Side-chain replacements in a minibinder for phosphoglycolate phosphatase

The starting design is a 68-residue minibinder with two helices, and it has no reliably predicted position on its target, a phosphoglycolate phosphatase from an unclassified Bdellovibrionales bacterium. All structures and binding changes here are computed, not measured.

Target sequence, possibly one domain of the protein: MKRFAHWVFDLDGTVLDSSRFYELTLKEILPEFGITPGKEEINRAYKYFNPDDYFATFGFDAAKIKYAVQRLVAKNMEYADQIPAYEGIENLLVYLIDRDVEVTAWTGRELLSATKILDSTGLRKHFKTCVGRTCVTKNKPHPDGLLKILSDFNRHSDDVVMIGDHEYDMRGAQAAKVTGISVNWEGRVKPHVQSLAAHHFDKVAELHRWATNIYG

Starting design: MLSKKRIKEIFKENLDTFEYAMEEVDKELEKAWKNGDDERFIEIFIDNVEELFNSFYALLKKEEKKEE

Backbone model:
């Protein structure tokens, strides 16, 4: 089995059990723009990964999109100390670090709220760095954030694995020539995402067992 | 309703978190500076200063709600 020196983790949906808080955030900010947050409006957010694209679906112009994203970011910070990690994730991170595997994060979330969540969950110490949406010009599925991690750590793409739950994680990994692993803790991940990944796991324990088969 | 003392406390409570995040931003500013990429330097600076301000303000508003 291939021995990767460096694991890159997505946060929301992979490390952080955050979907409920994202839905709460939308339920609170959409009315500020005269939009009633029904099921359709909330579920649309799972399709439109980039918040700019999401708000554009309501016909907002560029200035209104910018303001809506600022409101989203502020609300994300308000909830940051309440977002939990998925059960078993810290044990996996500790296991990898004990085997001298580098652990970093690449998230579509803005950096400050991502960092606050990692601090509040006690996970920040496990991540050598976190690359957030605000660290790069081009977000997922563009590989910019992953290429930044490769460059900063002097890694060949063959030595790195990307762990994520979204199509954009897998497409970003492919574009950077990094092995992608898709995860599906909540059963939301569509089959086509799994087809983009080299490996797929439905439970944190399965991913951890896969790691123990590699590193002992 | 939030006192000056409480505002200062919230700032200090979050200082390590903000510093951790800003170290990554500083790396990107240094790269843009070194490359002579003025447009990217300004973009990084403005975007992250805006985020820092909005995030701190959100934390103050959250605390204000608790005291009401």

Each candidate carries one or more replacements in the binder and is compared with the parent sequence, the best design up to that point.

True or false: Asn48Asp strengthens predicted binding to the target?

Prediction: False; binding gets weaker. The replacement turns a neutral amide in the binder's second helix into a negative charge of similar size. Neither version settles into a dependable pose, so contacts cannot explain the loss. The starting design remains the parent sequence.

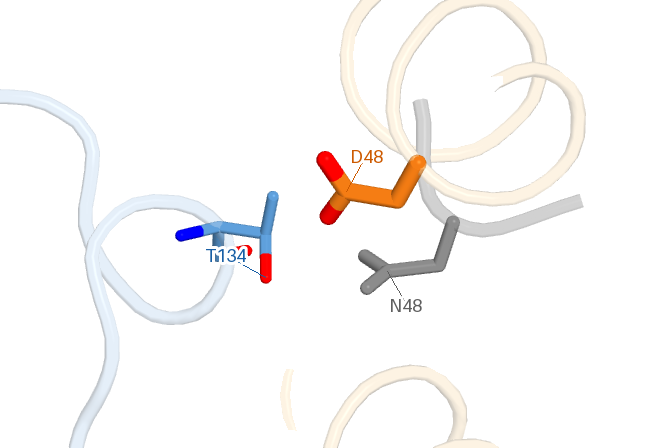
Asn48Asp near target Thr134, with the old side chain in gray, the new one in orange and target residues in blue. Only one of the repeated predictions is pictured each time, with dashes for its possible hydrogen bonds; the text counts only contacts that most of the models share.

Does the candidate with Glu51Arg and Ser55Leu retain, exceed or fall short of the parent sequence's predicted binding?

Prediction: It falls short. On the second helix, one replacement reverses a charge and the other swaps a small hydroxyl for a bulkier hydrocarbon. Placement on the target stays uncertain, and neither change can be blamed individually.

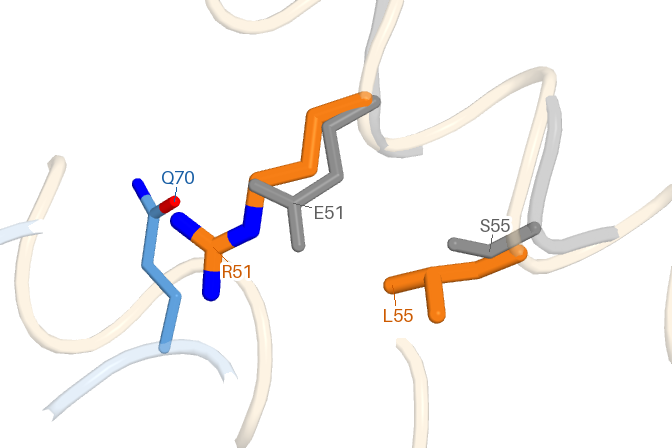
Glu51Arg and Ser55Leu with target Gln70, the old binder laid onto the new pose.

Does Glu51Ser leave predicted binding unchanged?

Prediction: No, binding goes down. Serine shortens the side chain and removes its charge. With only this position altered, the result suggests that the binder's glutamate is useful, though no trustworthy pose shows why.

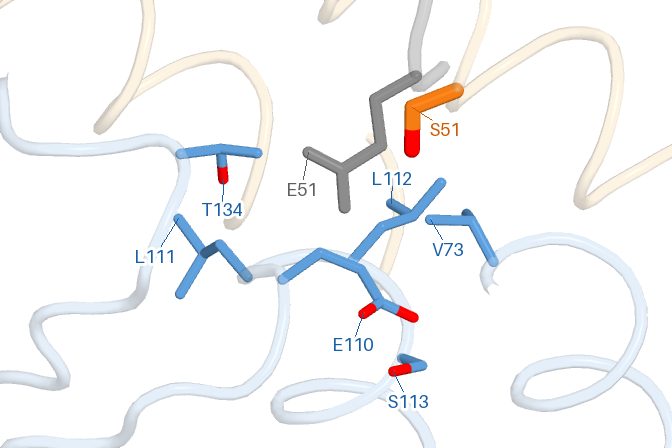
Glu51Ser with target Val73, Glu110, Leu111, Leu112, Ser113 and Thr134.

Would a candidate with Asn48Thr and Leu59Val be expected to bind better or worse than the parent sequence?

Prediction: Worse. Both new side chains branch close to the backbone, which generally suits a helix less well. That could cost the second helix some stability, but the binding geometry is too uncertain to offer an explanation.

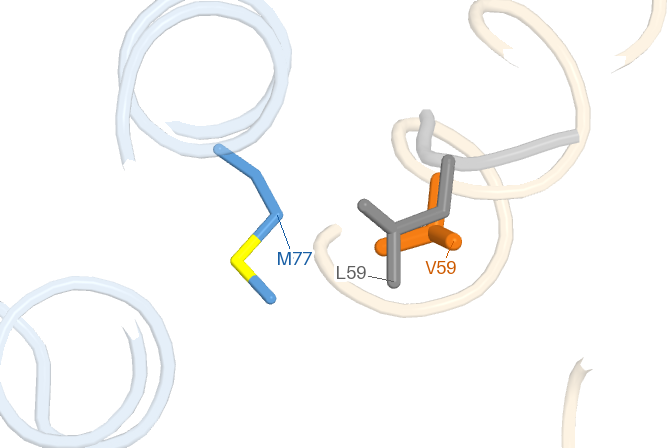
Leu59Val beside target Met77.

True or false: Ala21Asp together with Glu28Lys improves predicted binding?

Prediction: False; binding weakens. The first helix gains an acid in place of a small nonpolar residue and has a charge reversed two turns along. The candidate still finds no clear seat on the target, leaving the cause open.

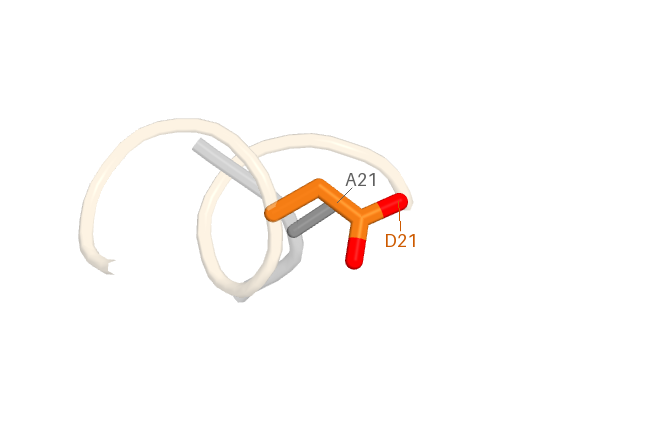
Ala21Asp, with the old binder laid onto the new pose and no target residue near enough to draw.

With Glu43Gln and Lys62Glu, is the parent sequence's predicted binding retained, exceeded or not reached?

Prediction: It is not reached. One negative charge is neutralized early in the second helix, and a positive charge turns negative near its far end. With the pose unresolved, no particular contact accounts for the decline.

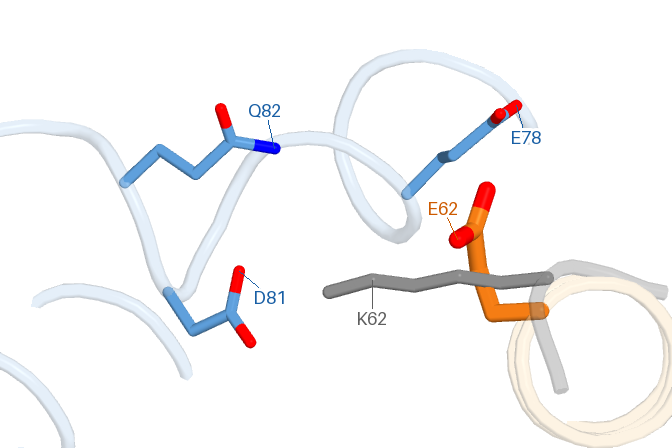
Lys62Glu with target Glu78, Asp81 and Gln82.

Do Ala21Gly and Ala58Gly together leave predicted binding unchanged?

Prediction: No, it drops. Each helix loses a methyl group and gains backbone flexibility, which might loosen the fold. There is no reliable interface to inspect, and the two effects cannot be separated.

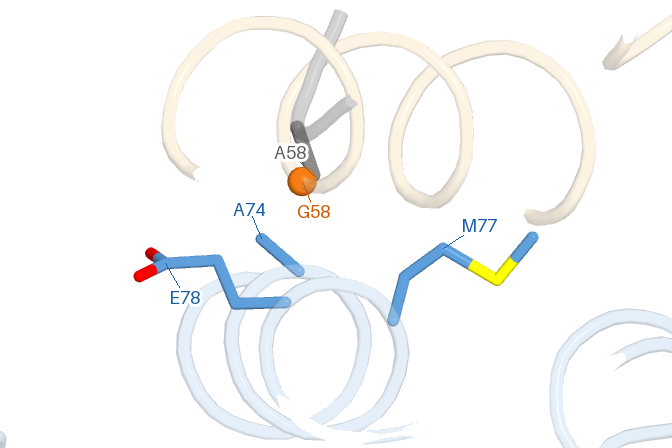
Ala58Gly with target Ala74, Met77 and Glu78.

Would Glu28Asp with Lys31Glu make modelled binding better or worse?

Prediction: Worse than the parent sequence. These replacements shorten an acid on the first helix and put another acid one turn away. The binder's position remains undefined, so contacts give no reason for the loss. The starting design is still the parent sequence.

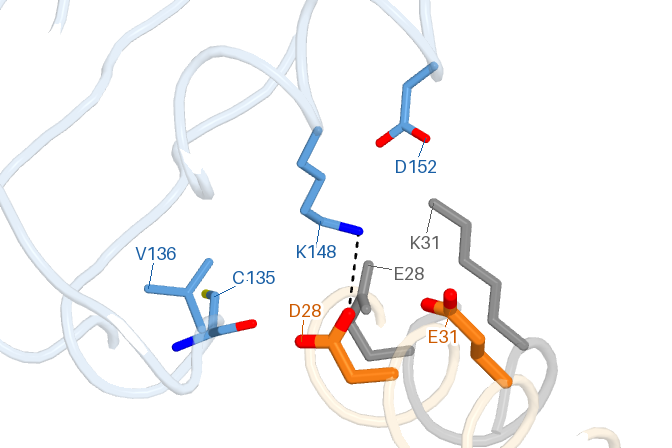
Glu28Asp and Lys31Glu with target Cys135, Val136, Lys148 and Asp152.

True or false: Glu43Lys strengthens predicted binding?

Prediction: True, and by a large margin. A definite pose now emerges, in which Lys43 on the binder's second helix rests against Thr137 in a target loop. Lysine's long hydrocarbon stem suits such packing, but this contact hardly explains so large a gain. Reversing a charge on an acid-rich binder may also help it settle. This candidate becomes the parent sequence.

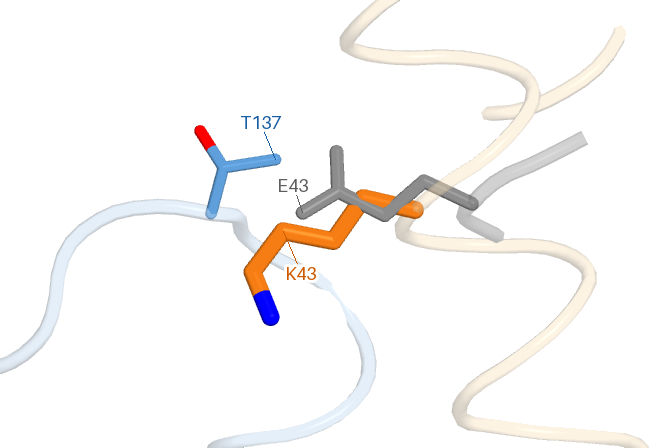
Glu43Lys beside target Thr137.

Does the candidate with Tyr20Ala and Ile44Asp retain, exceed or fall short of the parent sequence's modelled binding?

Prediction: It falls far short. On the first helix, Tyr20 lies against target Thr115 and Arg124 and hydrogen-bonds to the backbone of target Phe127. On the second, Ile44 leans on target Thr137. Neither the alanine nor the aspartate keeps a lasting contact, and the binder adopts a different pose. Losing bulky packing groups from both helices probably unseats it, though their shares are unknown.

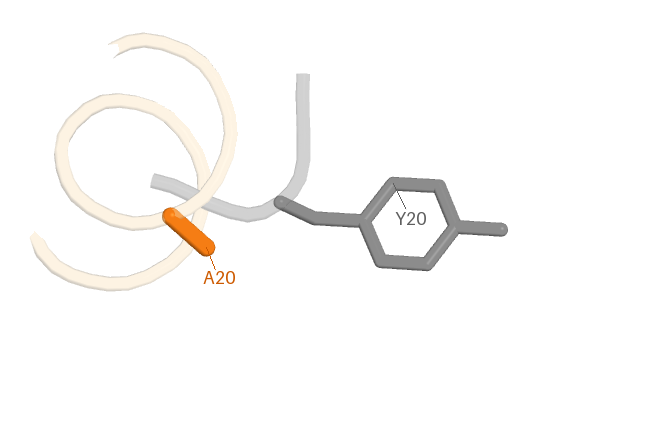
Tyr20Ala, with the old binder laid onto the new pose and no target residue within drawing range.

Do Ala58Gly and Glu67Arg leave predicted binding unchanged?

Prediction: No, binding goes up. Ala58 on the second helix packs against target Ala74 and Met77, whereas glycine only grazes target Ala74 and Glu78. Position 67, near the binder's end, has no persistent contact either way. Elsewhere, binder Asn54 comes to rest on target Val73 and binder Ser55 on target Leu112, while binder Lys62 loses a hydrogen bond to the backbone of target Glu78.

The helix may sit closer without the methyl group, or the charge change may help. Gly58 also appears in the earlier, unfavorable pairing with Gly21, so it cannot be credited alone. Both replacements enter the parent sequence.

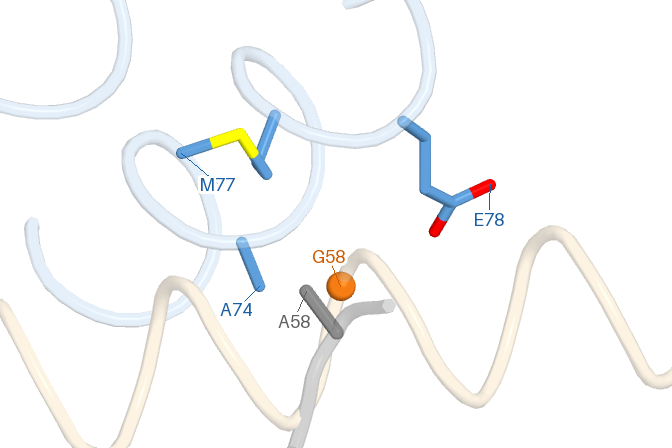
Ala58Gly in this candidate, with target Ala74, Met77 and Glu78.

Would a candidate with Glu28Thr and Leu52Gly be expected to bind better or worse than the parent sequence?

Prediction: Much worse. Binder Glu28 packs against target Lys148 and forms a salt bridge with it, despite the like charge of target Asp152 nearby. Threonine instead hydrogen-bonds to the backbone of target Cys135. Binder Leu52 covers target Leu112, which glycine scarcely reaches, and the salt bridge from binder Asp16 to target Arg124 also disappears. Some new packing elsewhere appears unable to offset the lost charge pairing and nonpolar contact.

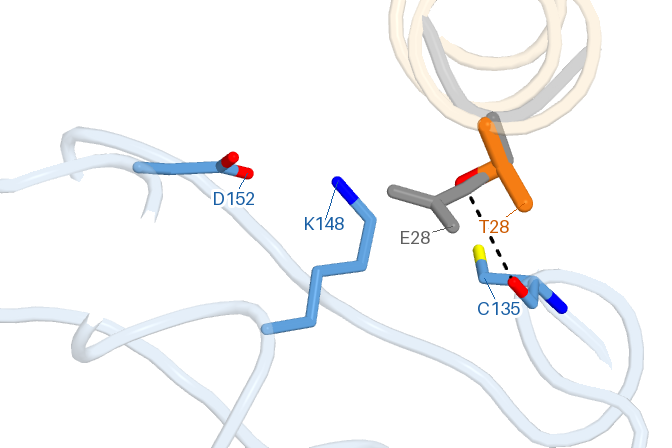
Glu28Thr with target Cys135, Lys148 and Asp152.

True or false: Asn54Met improves predicted binding?

Prediction: False; binding is essentially unchanged. Both side chains reach from the second helix to target Gln70 and Val73. Methionine is more hydrophobic but finds no new partner, suggesting that this spot accepts either chemistry. The parent sequence keeps Asn54.

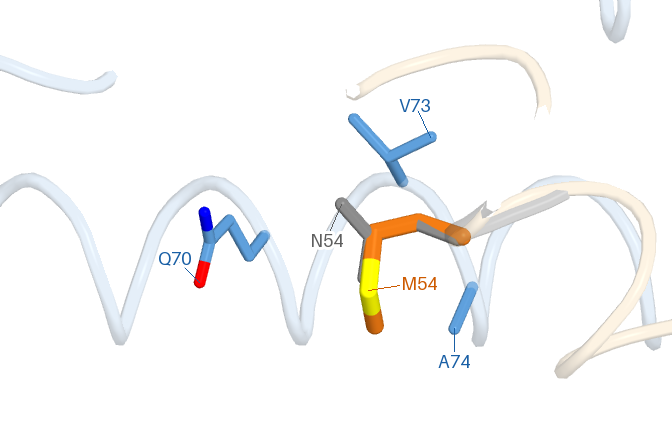
Asn54Met with target Gln70, Val73 and Ala74.

Does the Asp16Asn candidate retain, exceed or fall short of the parent sequence's predicted binding?

Prediction: It retains it. Asp16 on the first helix forms a salt bridge with target Arg124, and asparagine hydrogen-bonds to the same residue. A neutral polar partner seems sufficient here. With no clear gain, Asp16 stays.

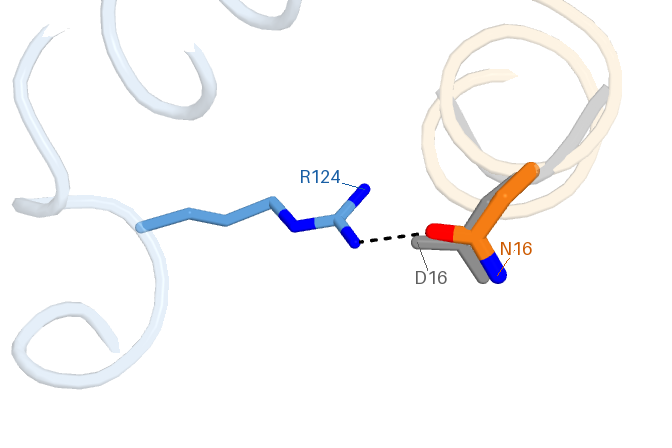
Asp16Asn beside target Arg124.

Do Glu50Gln and Ser55Leu leave modelled binding unchanged?

Prediction: No, it falls sharply. Binder Glu50 pairs with target Lys66, while neutral glutamine holds no regular contact. Leu55 keeps the serine's contacts with target Met77 and Leu112 and extends to target Lys116. Despite some new contacts elsewhere, binder Ile44, Glu51 and Leu59 lose their packing on target Thr137, Thr134 and Met77, respectively. The larger leucine may displace the second helix, the missing salt bridge may release it, or both.

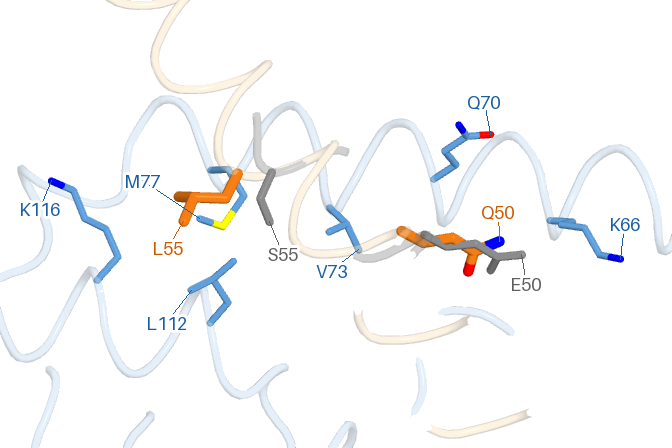
Ser55Leu and Glu50Gln with target Lys66, Gln70, Val73, Met77, Leu112 and Lys116.

Would Arg40Gln with Glu50Arg make predicted binding better or worse?

Prediction: Far worse than the parent sequence. At the start of the second helix, glutamine preserves the packing of Arg40 on target Thr137 but loses its hydrogen bond. Arg50 touches target Gln70, yet puts a positive charge beside target Lys66, where glutamate offers a salt bridge. Binder Asn48 gains a hydrogen bond to target Thr134, and binder Asp16 loses its bridge to target Arg124. Both candidates that remove Glu50 fare badly, which points to its charge, although neither isolates it.

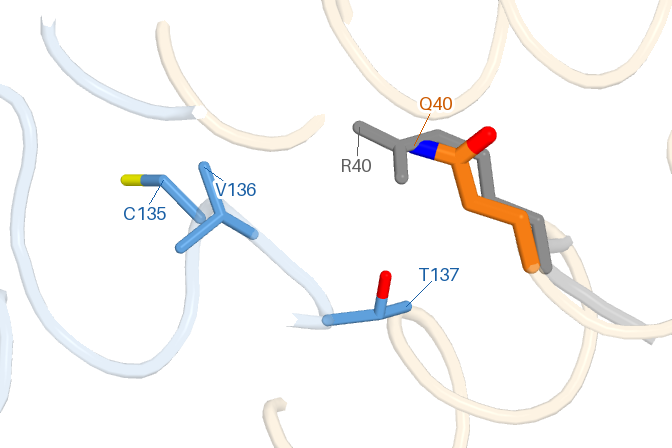
Arg40Gln with target Cys135, Val136 and Thr137.

True or false: Glu24Ile together with Asn48Phe strengthens predicted binding?

Prediction: True, binding improves. Glu24 on the first helix hydrogen-bonds to target Thr129 and forms a salt bridge with target Lys148, but lies near the negative target Asp152. Isoleucine gives these up to pack on target Leu111. On the second helix, Asn48 hydrogen-bonds to the backbone of target Thr134, whereas phenylalanine lies against that residue and target Leu112.

Covering the adjacent leucines plausibly outweighs the lost polar bonds and a new like-charge approach between binder Arg40 and target Lys148. The gain belongs to the pair, and both join the parent sequence.

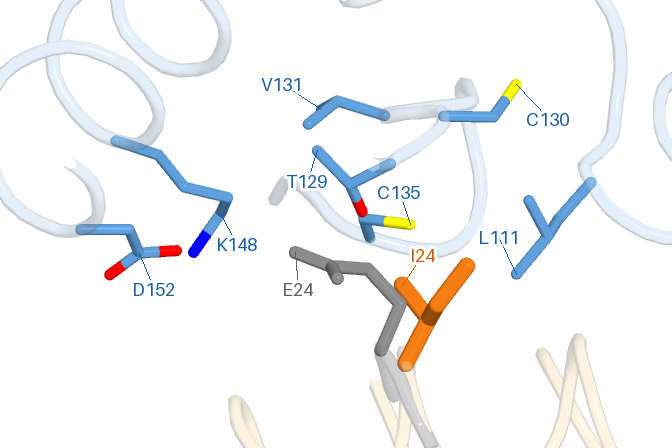
Glu24Ile with target Leu111, Thr129, Cys130, Val131, Cys135, Lys148 and Asp152.

With Asn14Tyr and Glu28Gln, is the parent sequence's predicted binding retained, exceeded or not reached?

Prediction: It falls well short. Both positions lie on the first helix. Asn14 hydrogen-bonds to target Lys116, and tyrosine trades that bond for packing on target Leu112. Gln28 touches target Cys135 and Lys148 but cannot form glutamate's salt bridge. Every candidate that replaces Glu28 does worse, consistent with a need for a long acidic side chain, though each carries a second change. Neither replacement is kept.

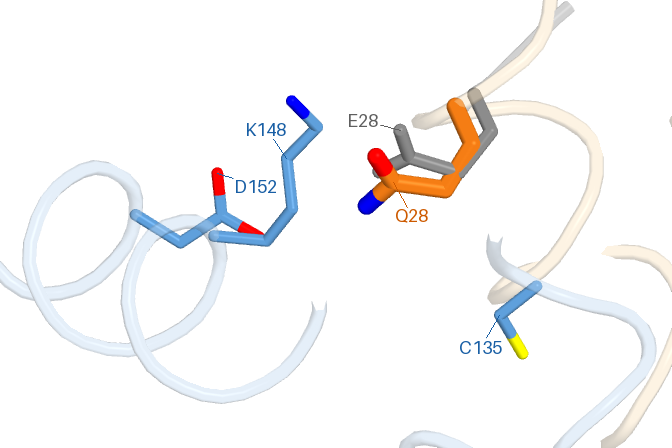
Glu28Gln with target Cys135, Lys148 and Asp152.

The best design overall carries Glu24Ile, Glu43Lys, Asn48Phe, Ala58Gly and Glu67Arg. It has a confidently modelled interface and is predicted to bind far better than the starting design.

Final design: MLSKKRIKEIFKENLDTFEYAMEIVDKELEKAWKNGDDERFIKIFIDFVEELFNSFYGLLKKEEKKRE

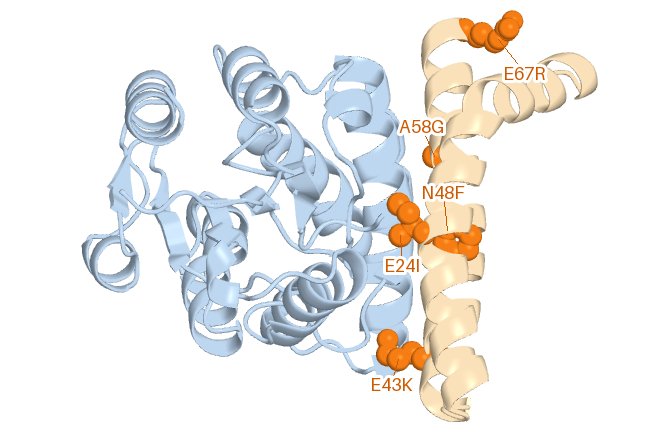
The final complex, with the target in pale blue, the binder in pale orange and side chains that differ from the start as orange spheres.

What does this target want from a binder? The predictions favor nonpolar cover for target Leu111 and Leu112, supplied by binder Phe18, Ala21, Ile24, Phe48 and Leu52. Beside these, binder Glu51 hydrogen-bonds to the backbone of both leucines and to target Thr134. Binder Tyr20 provides an aromatic face for target Thr115 and Arg124, while binder Arg40, Lys43 and Ile44 gather around target Thr137. Small residues at binder positions 55 and 58, followed by Leu59, appear to suit the target helix bearing Met77.

Around this center, the predictions favor matched charges: binder Glu28 with target Lys148, binder Glu50 with target Lys66, and binder lysines 31, 62 and 65 with target Asp152, Asp81 and Glu78, respectively. Binder Asn14 offers target Lys116 a hydrogen bond. Binder position 16 accepts aspartate or asparagine, and position 54 asparagine or methionine.

On the binder, the predictions argue against returning to glutamate at 43, or putting aspartate at 48 or serine at 51. More tentatively, because the evidence comes from paired replacements, they disfavor removing the acids at 28 and 50, stripping the packing side chains at 20, 44 and 52, and adding bulk at 14 or 55.